# Side-chain changes in a nanobody against a putative glutathione S-transferase

The starting design is a nanobody (VHH) that sits against a largely helical patch of its target, a putative glutathione S-transferase (GST). All structures and binding outcomes here are computed estimates, and none has been measured.

Target sequence: MKLLIGNKCYSSWSLRAWLLLSAKGIAFDEKLVLLDEPGFKEAIFAEAPGSGGTVPTLVDGDIAAWETLAIMEYLHDRHSDLGIWPRERAARAHARAISSEMHAGFFALRRACPMNLGKRFAARDRGAEVARDVARITALWGEARSRFGEAGGGPFLYGAFSAADAMYAPVVTRLDTYAIPVDPVSAAYMAAVLAHPSYRDWLKAALAEPWIVAQDEVDEPATANLRHV

Starting nanobody: QVQLQESGGGLVQPGGSLRLSCAASGFIFSDAVMSWVRQAPGEGREWVSSIFLFFGSIWYADSVKGRFTIARDNVKNTLYLLMDSLKSDDTAVYYCAKLEVDNNGNATTYWGQGTQVTVSS

Co-folded model of the target and the binder:
Amino acid sequence: MKLLIGNKCYSSWSLRAWLLLSAKGIAFDEKLVLLDEPGFKEAIFAEAPGSGGTVPTLVDGDIAAWETLAIMEYLHDRHSDLGIWPRERAARAHARAISSEMHAGFFALRRACPMNLGKRFAARDRGAEVARDVARITALWGEARSRFGEAGGGPFLYGAFSAADAMYAPVVTRLDTYAIPVDPVSAAYMAAVLAHPSYRDWLKAALAEPWIVAQDEVDEPATANLRHV
Amino acid sequence: QVQLQESGGGLVQPGGSLRLSCAASGFIFSDAVMSWVRQAPGEGREWVSSIFLFFGSIWYADSVKGRFTIARDNVKNTLYLLMDSLKSDDTAVYYCAKLEVDNNGNATTYWGQGTQVTVSS
């Protein structure tokens, strides 16, 4: 099984698929395809003919899956015993719903606060549309925790780590990188995601990357730069 | 083995200041996710502040924002809570806490014994 990914410092969609595979102990090889380089789509097509030409893309023998949510459903079917989605039907429906909402929305946050694991920025007013996205996200997190996750005993949205947590991990990094304040329940959830050993492995590799993706660099002075390369 | 030991509590007048310390051992301090949590008499535990020591990211409860500062000393493996402008409502036992997530995704919270803070005239 092979996962095609973009630059670890910037590629939020690659992080989602990678984190799920790693956190569930699924054996895979990764292939880095540099973002914003000539031949990007050709490199993807060489591994997955007829795919979307994007990252992440999963190759499993003769099967190719692209789009992060499609990869997550493929893994759910292939590994029915790993808890890719929550086992209980109501929790699983809720997890899929909020993951689809993340896939399809929160554009104001995603535009204003692109994933950049290599830098930190000061807190600032980022406008009402960003604030509205954050409020919706933290409300979704609170509902997932109160209705499902607390009863399960673990610190992730539905108790144990699931595809929904992988789906929201890049949002956790955006809130952290851009110093966006959150409520206590959301802070505890963010703590769990950032403490996960698989996320820490991704972060260490991301901080070793030398490449800059200019479109994901905001025009703000950084308060810290964690990549010295 | 994770060990957390709080100190620096005491009796203080309203408007006063205290510095709480949490001496930590049994884990890599500079990579930890740590919190301060308080419990007033007859009440549940209330989260006060958290820090992700690797990044230095810090969060505060609204009730303490602007008055309390979480800080660290990575050489001494010590977490601090700097409390200014203390009010009677801040009277509580203050706990240091450390979140651990293992390779299977299981989480454990380790707690210190607590230190008493009393704000009265």

Residues are numbered sequentially along each chain, not by an antibody scheme. In the binder's CDR1, D31 forms a salt bridge and a backbone hydrogen bond with target R200, while V33 rests on target A195. In CDR2, the aromatic F52, F54, F55 and W59 cover a mostly nonpolar surface that includes target M190, L194, L203 and L207. Binder S57 hydrogen-bonds to target R120 and D176.

CDR3 places L99 on target A191, V101 among target F156, A195, H196 and P197, N103 on target P197, and A107 on target P155. The framework's W47 touches target P184.

## N103R

What happens when N103, in the binder's CDR3, becomes arginine?

N103R comes out far ahead of the starting design in the prediction. The asparagine only rests against target P197, whereas the arginine keeps that contact and adds a salt bridge to D201 on a target helix. A long, positive side chain reaching this carboxylate probably explains the gain. The variant becomes the running best.

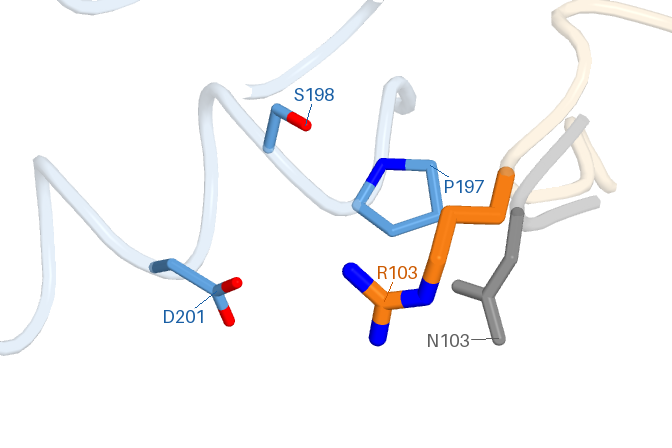
N103R is shown with the old side chain in gray, the new one in orange, and target P197, S198 and D201 in blue. Dashes in these pictures mark polar contacts in a single prediction; the description keeps to bonds found in a majority of the models.

## D31E

Does it matter if the acid at binder position 31 is longer?

D31E ranks about level with the running best. There, D31 lies against target R200 and makes a backbone hydrogen bond to it. Glutamate keeps the bond and forms salt bridges with target R200 and K204, while binder L99 gains contact with target A192. The extra contacts bring no clear predicted advantage, perhaps because exposed ion pairs compete with water. D31 stays.

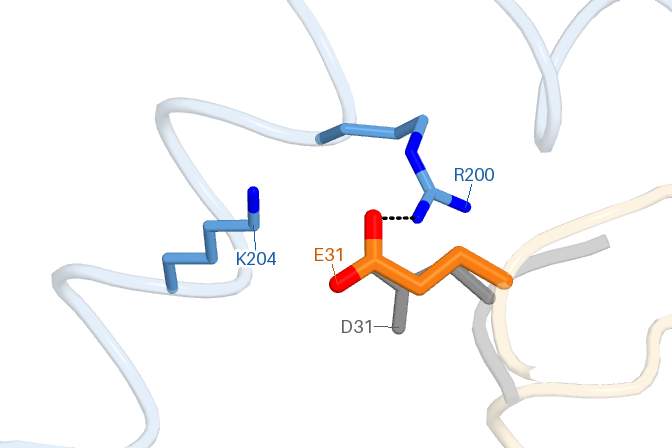
D31E is shown beside target R200 and K204.

## W59Y

How does tyrosine compare with tryptophan at position 59 in CDR2?

By the model, the W59Y variant is about as likely to bind as the running best. Tryptophan leans on target A187 and M190. Tyrosine keeps M190, gives up A187 and hydrogen-bonds to target D176, so the polar contact may offset the lost packing. The change is not carried forward.

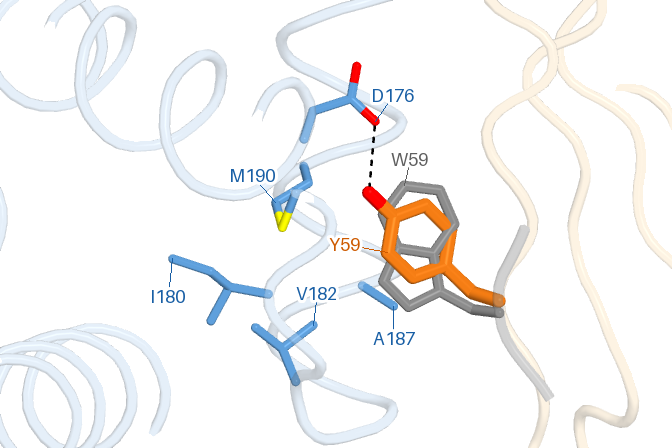
W59Y is shown with target D176, I180, V182, A187 and M190.

## D31S

What if the binder's D31 becomes a small, neutral serine?

D31S ranks lower than the running best. The backbone hydrogen bond to target R200 survives, and a further hydrogen bond replaces the aspartate's packing against that arginine. The likely cost is the loss of the negative charge, which attracts an arginine even without a close salt bridge. D31 is retained.

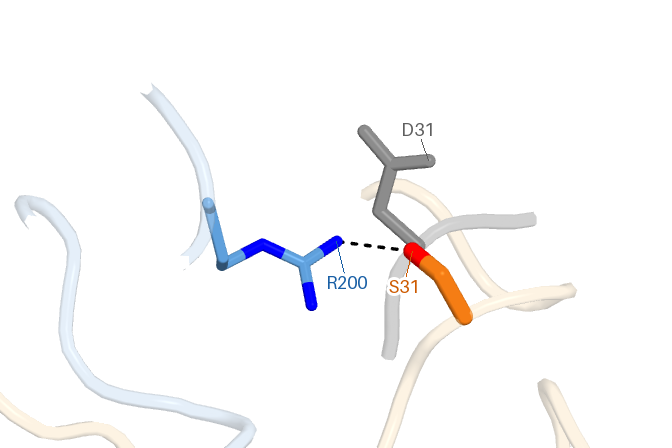
D31S is shown next to target R200.

## D31N and R103K

How does the binder fare with asparagine at 31 and lysine at 103?

With D31N and R103K, it is expected to be a weaker binder than the running best. N31 keeps the aspartate's contacts with target R200 but has no charge. K103 preserves the salt bridge to target D201 and trades packing on P197 for hydrogen bonds to target S22 and S198. This variant alone cannot show which change is responsible, and neither is kept.

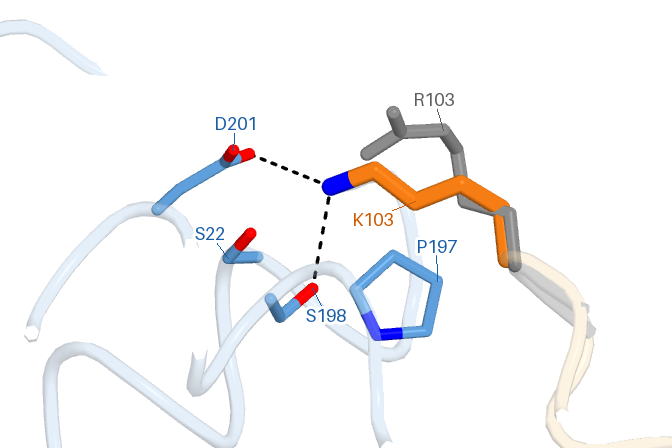
R103K is shown with target S22, P197, S198 and D201.

## D31N

What does D31N do by itself?

D31N comes out behind the running best in the prediction and is set aside. Asparagine holds the backbone hydrogen bond to target R200 but no longer lies against that residue. Both neutral replacements rank lower while glutamate holds level, which suggests that charge is what matters here. D31N could also account for the preceding pair's result, leaving the effect of R103K unsettled.

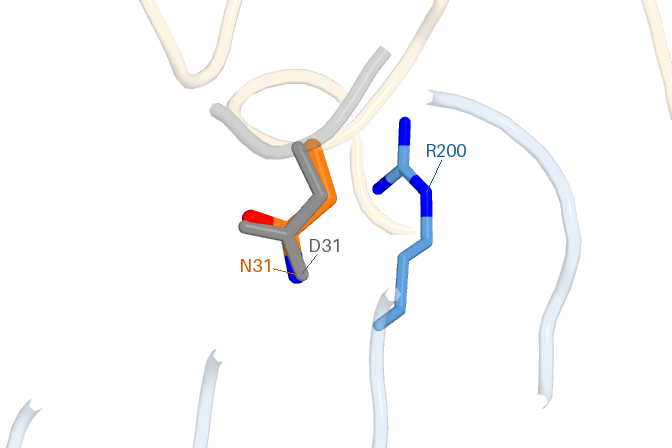
D31N is shown alongside target R200.

## A107F

What follows when A107 in CDR3 becomes phenylalanine?

A107F ranks far lower than the running best. Alanine touches only P155 in a target loop, while the ring spreads over target G153, G154 and P155. Meanwhile, binder L99 loses its contact with target A191. The bulky ring may shift CDR3 away from its seat on the helix, at a cost greater than the added loop contacts repay. A107 stays.

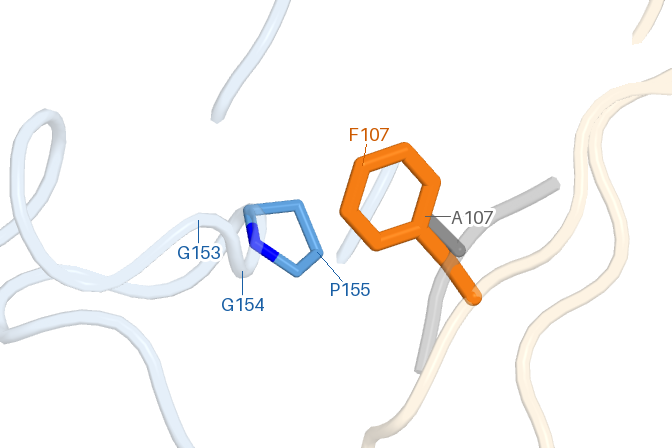
A107F is shown with target G153, G154 and P155.

## V33M and F52I

What is the effect of pairing V33M in CDR1 with F52I in CDR2?

The pair is less likely to bind than the running best, by the model. M33 meets target A191 where valine met A195, and I52 touches target L194 as phenylalanine did. Nearby, binder F54 gains target R200, binder F55 exchanges target L226 for Y199, and binder L99 loses target A191. Methionine may be crowding L99 aside, but the two changes cannot be separated. Both are dropped.

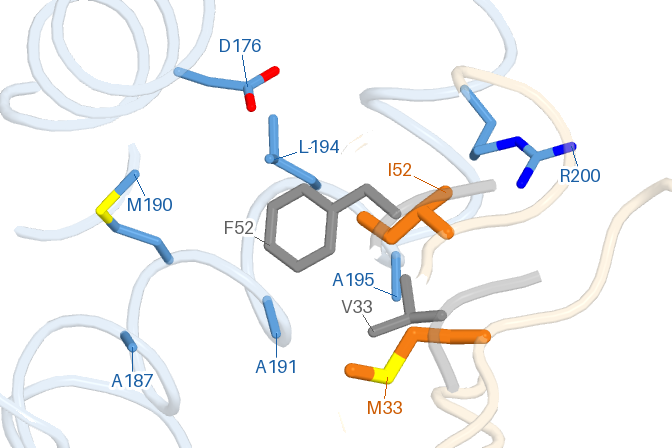
F52I and V33M are shown with target D176, A187, M190, A191, L194, A195 and R200.

## F52Y and G105M

Where does a binder carrying F52Y and G105M rank?

It falls far behind the running best in the prediction. Before the changes, F52 rests on target L194, and G105 only grazes target P155, F156 and H196. Afterward the model cannot place the binder reliably, so there are no new contacts to interpret. Methionine may lack room, or CDR3 may need glycine's flexibility, though tyrosine's hydroxyl could also be responsible. Neither change is kept.

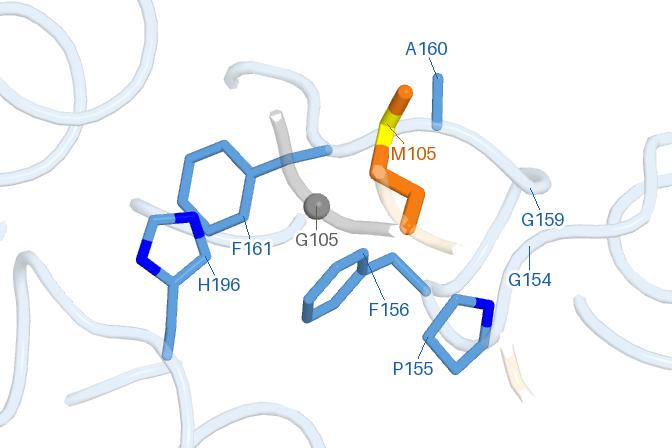
G105M is shown with target G154, P155, F156, G159, A160, F161 and H196.

## L99Q

What happens with glutamine in place of L99 in CDR3?

The L99Q variant is expected to be a far weaker binder than the running best. Leucine sits against target A191, whereas the glutamine variant has no dependable modelled position on the target. One plausible reason is that a polar amide would shed water on this alanine-rich surface without finding hydrogen-bond partners. The change is rejected.

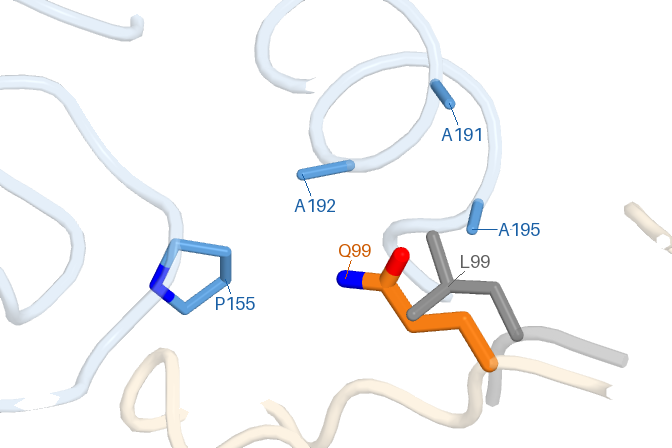
L99Q is shown with target P155, A191, A192 and A195.

## S57N

How does asparagine compare with serine at position 57 in CDR2?

S57N ranks lower than the running best. Like serine, asparagine hydrogen-bonds to target R120 and D176, and it also presses against D176. These contacts do not explain the drop, although the larger side chain may fit the site less comfortably. S57 remains.

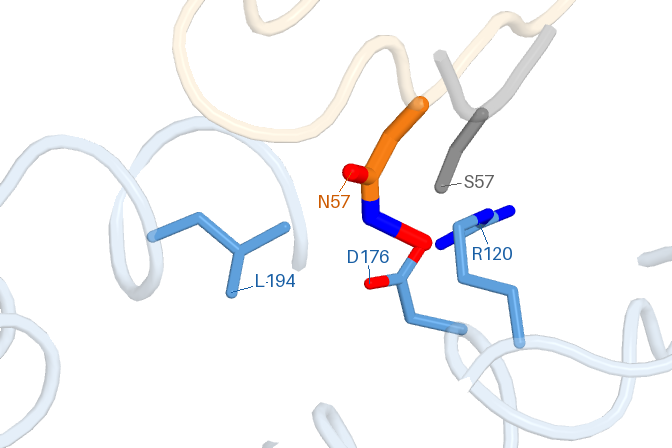
S57N is shown with target R120, D176 and L194.

## F55L and L99F

What if the binder takes leucine at 55 and phenylalanine at 99?

Together, F55L and L99F rank far higher than the running best. F55 lies against target R120, L203 and L226; the smaller leucine packs only against L203 and makes a backbone hydrogen bond to R120. At position 99, leucine's contact with target A191 gives way to a ring spanning target P155, A192 and A195.

Broader nonpolar coverage at 99 would fit the poor result with glutamine, and L55 may let CDR2 settle closer, but neither change can be credited alone. Both join R103 in the new running best.

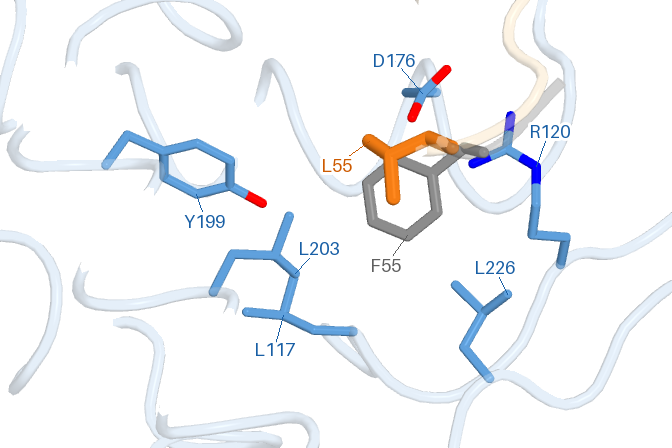
F55L is shown with target L117, R120, D176, Y199, L203 and L226.

## F52E

What comes of exchanging the binder's aromatic F52 for glutamate?

By the model, F52E makes the design more likely to bind. In the running best, F52 touches target L194 and R200, and glutamate replaces that packing with a salt bridge to R200. Binder L55 now reaches target L194, and binder W59 gains target M190. The benefit probably comes from pairing the arginine's charge while neighbours cover the nonpolar surface. This variant becomes the running best.

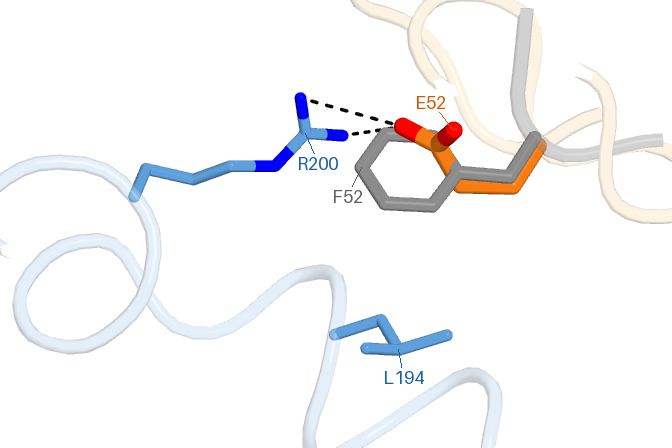
F52E is shown with target L194 and R200.

## E52W

How does tryptophan do at the same binder position?

E52W comes out behind the running best in the prediction. Its large ring contacts target L194, Y199, R200 and L203, but the salt bridge is gone. Binder L55 also loses its backbone hydrogen bond to target R120 and its contact with L194, and binder W59 loses target M190. The added bulk apparently cannot make up for the missing charge and the disturbed neighbours. E52 stays.

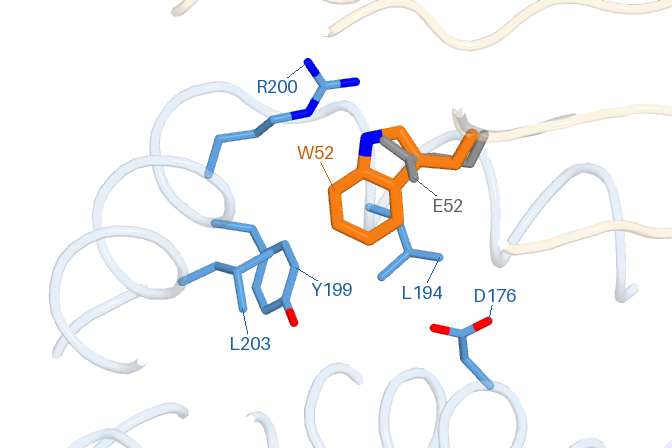
E52W is shown with target D176, L194, Y199, R200 and L203.

## The final design

The best design overall carries F52E, F55L, L99F and N103R. It ranks far higher than the start, and its interface is predicted with confidence.

Final nanobody: QVQLQESGGGLVQPGGSLRLSCAASGFIFSDAVMSWVRQAPGEGREWVSSIELFLGSIWYADSVKGRFTIARDNVKNTLYLLMDSLKSDDTAVYYCAKFEVDRNGNATTYWGQGTQVTVSS

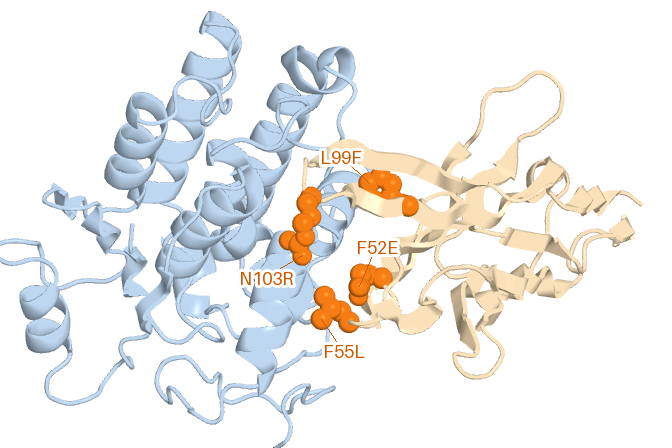
The whole final complex is shown with the target in pale blue, the binder in pale orange, and side chains that differ from the start as orange spheres.

## What does this target want from a binder?

The predictions favor nonpolar packing combined with matched charges. For charge, they prefer glutamate at binder position 52 and either acid at 31, both facing target R200, plus arginine at 103 facing target D201.

The favored packing comes from binder F54, L55 and W59 over the helical surface around target M190, L194, L203 and L207, and from binder F99 and V101 around target P155, F156 and A195. L55 and F99 are supported only as a pair, and tyrosine ranks about level with tryptophan at 59. Small side chains are preferred at 57, where serine bonds to target R120 and D176, and at 107, where alanine meets target P155.

The predictions disfavor a neutral residue at 31, polar glutamine at 99, and extra bulk at 52, 57 or 107. V33M and G105M appear only in lower-ranked pairs, so their own effects are uncertain. Added contacts alone are a poor guide here: the model tends to favor side chains that match the local chemistry and leave their neighbours seated on the target.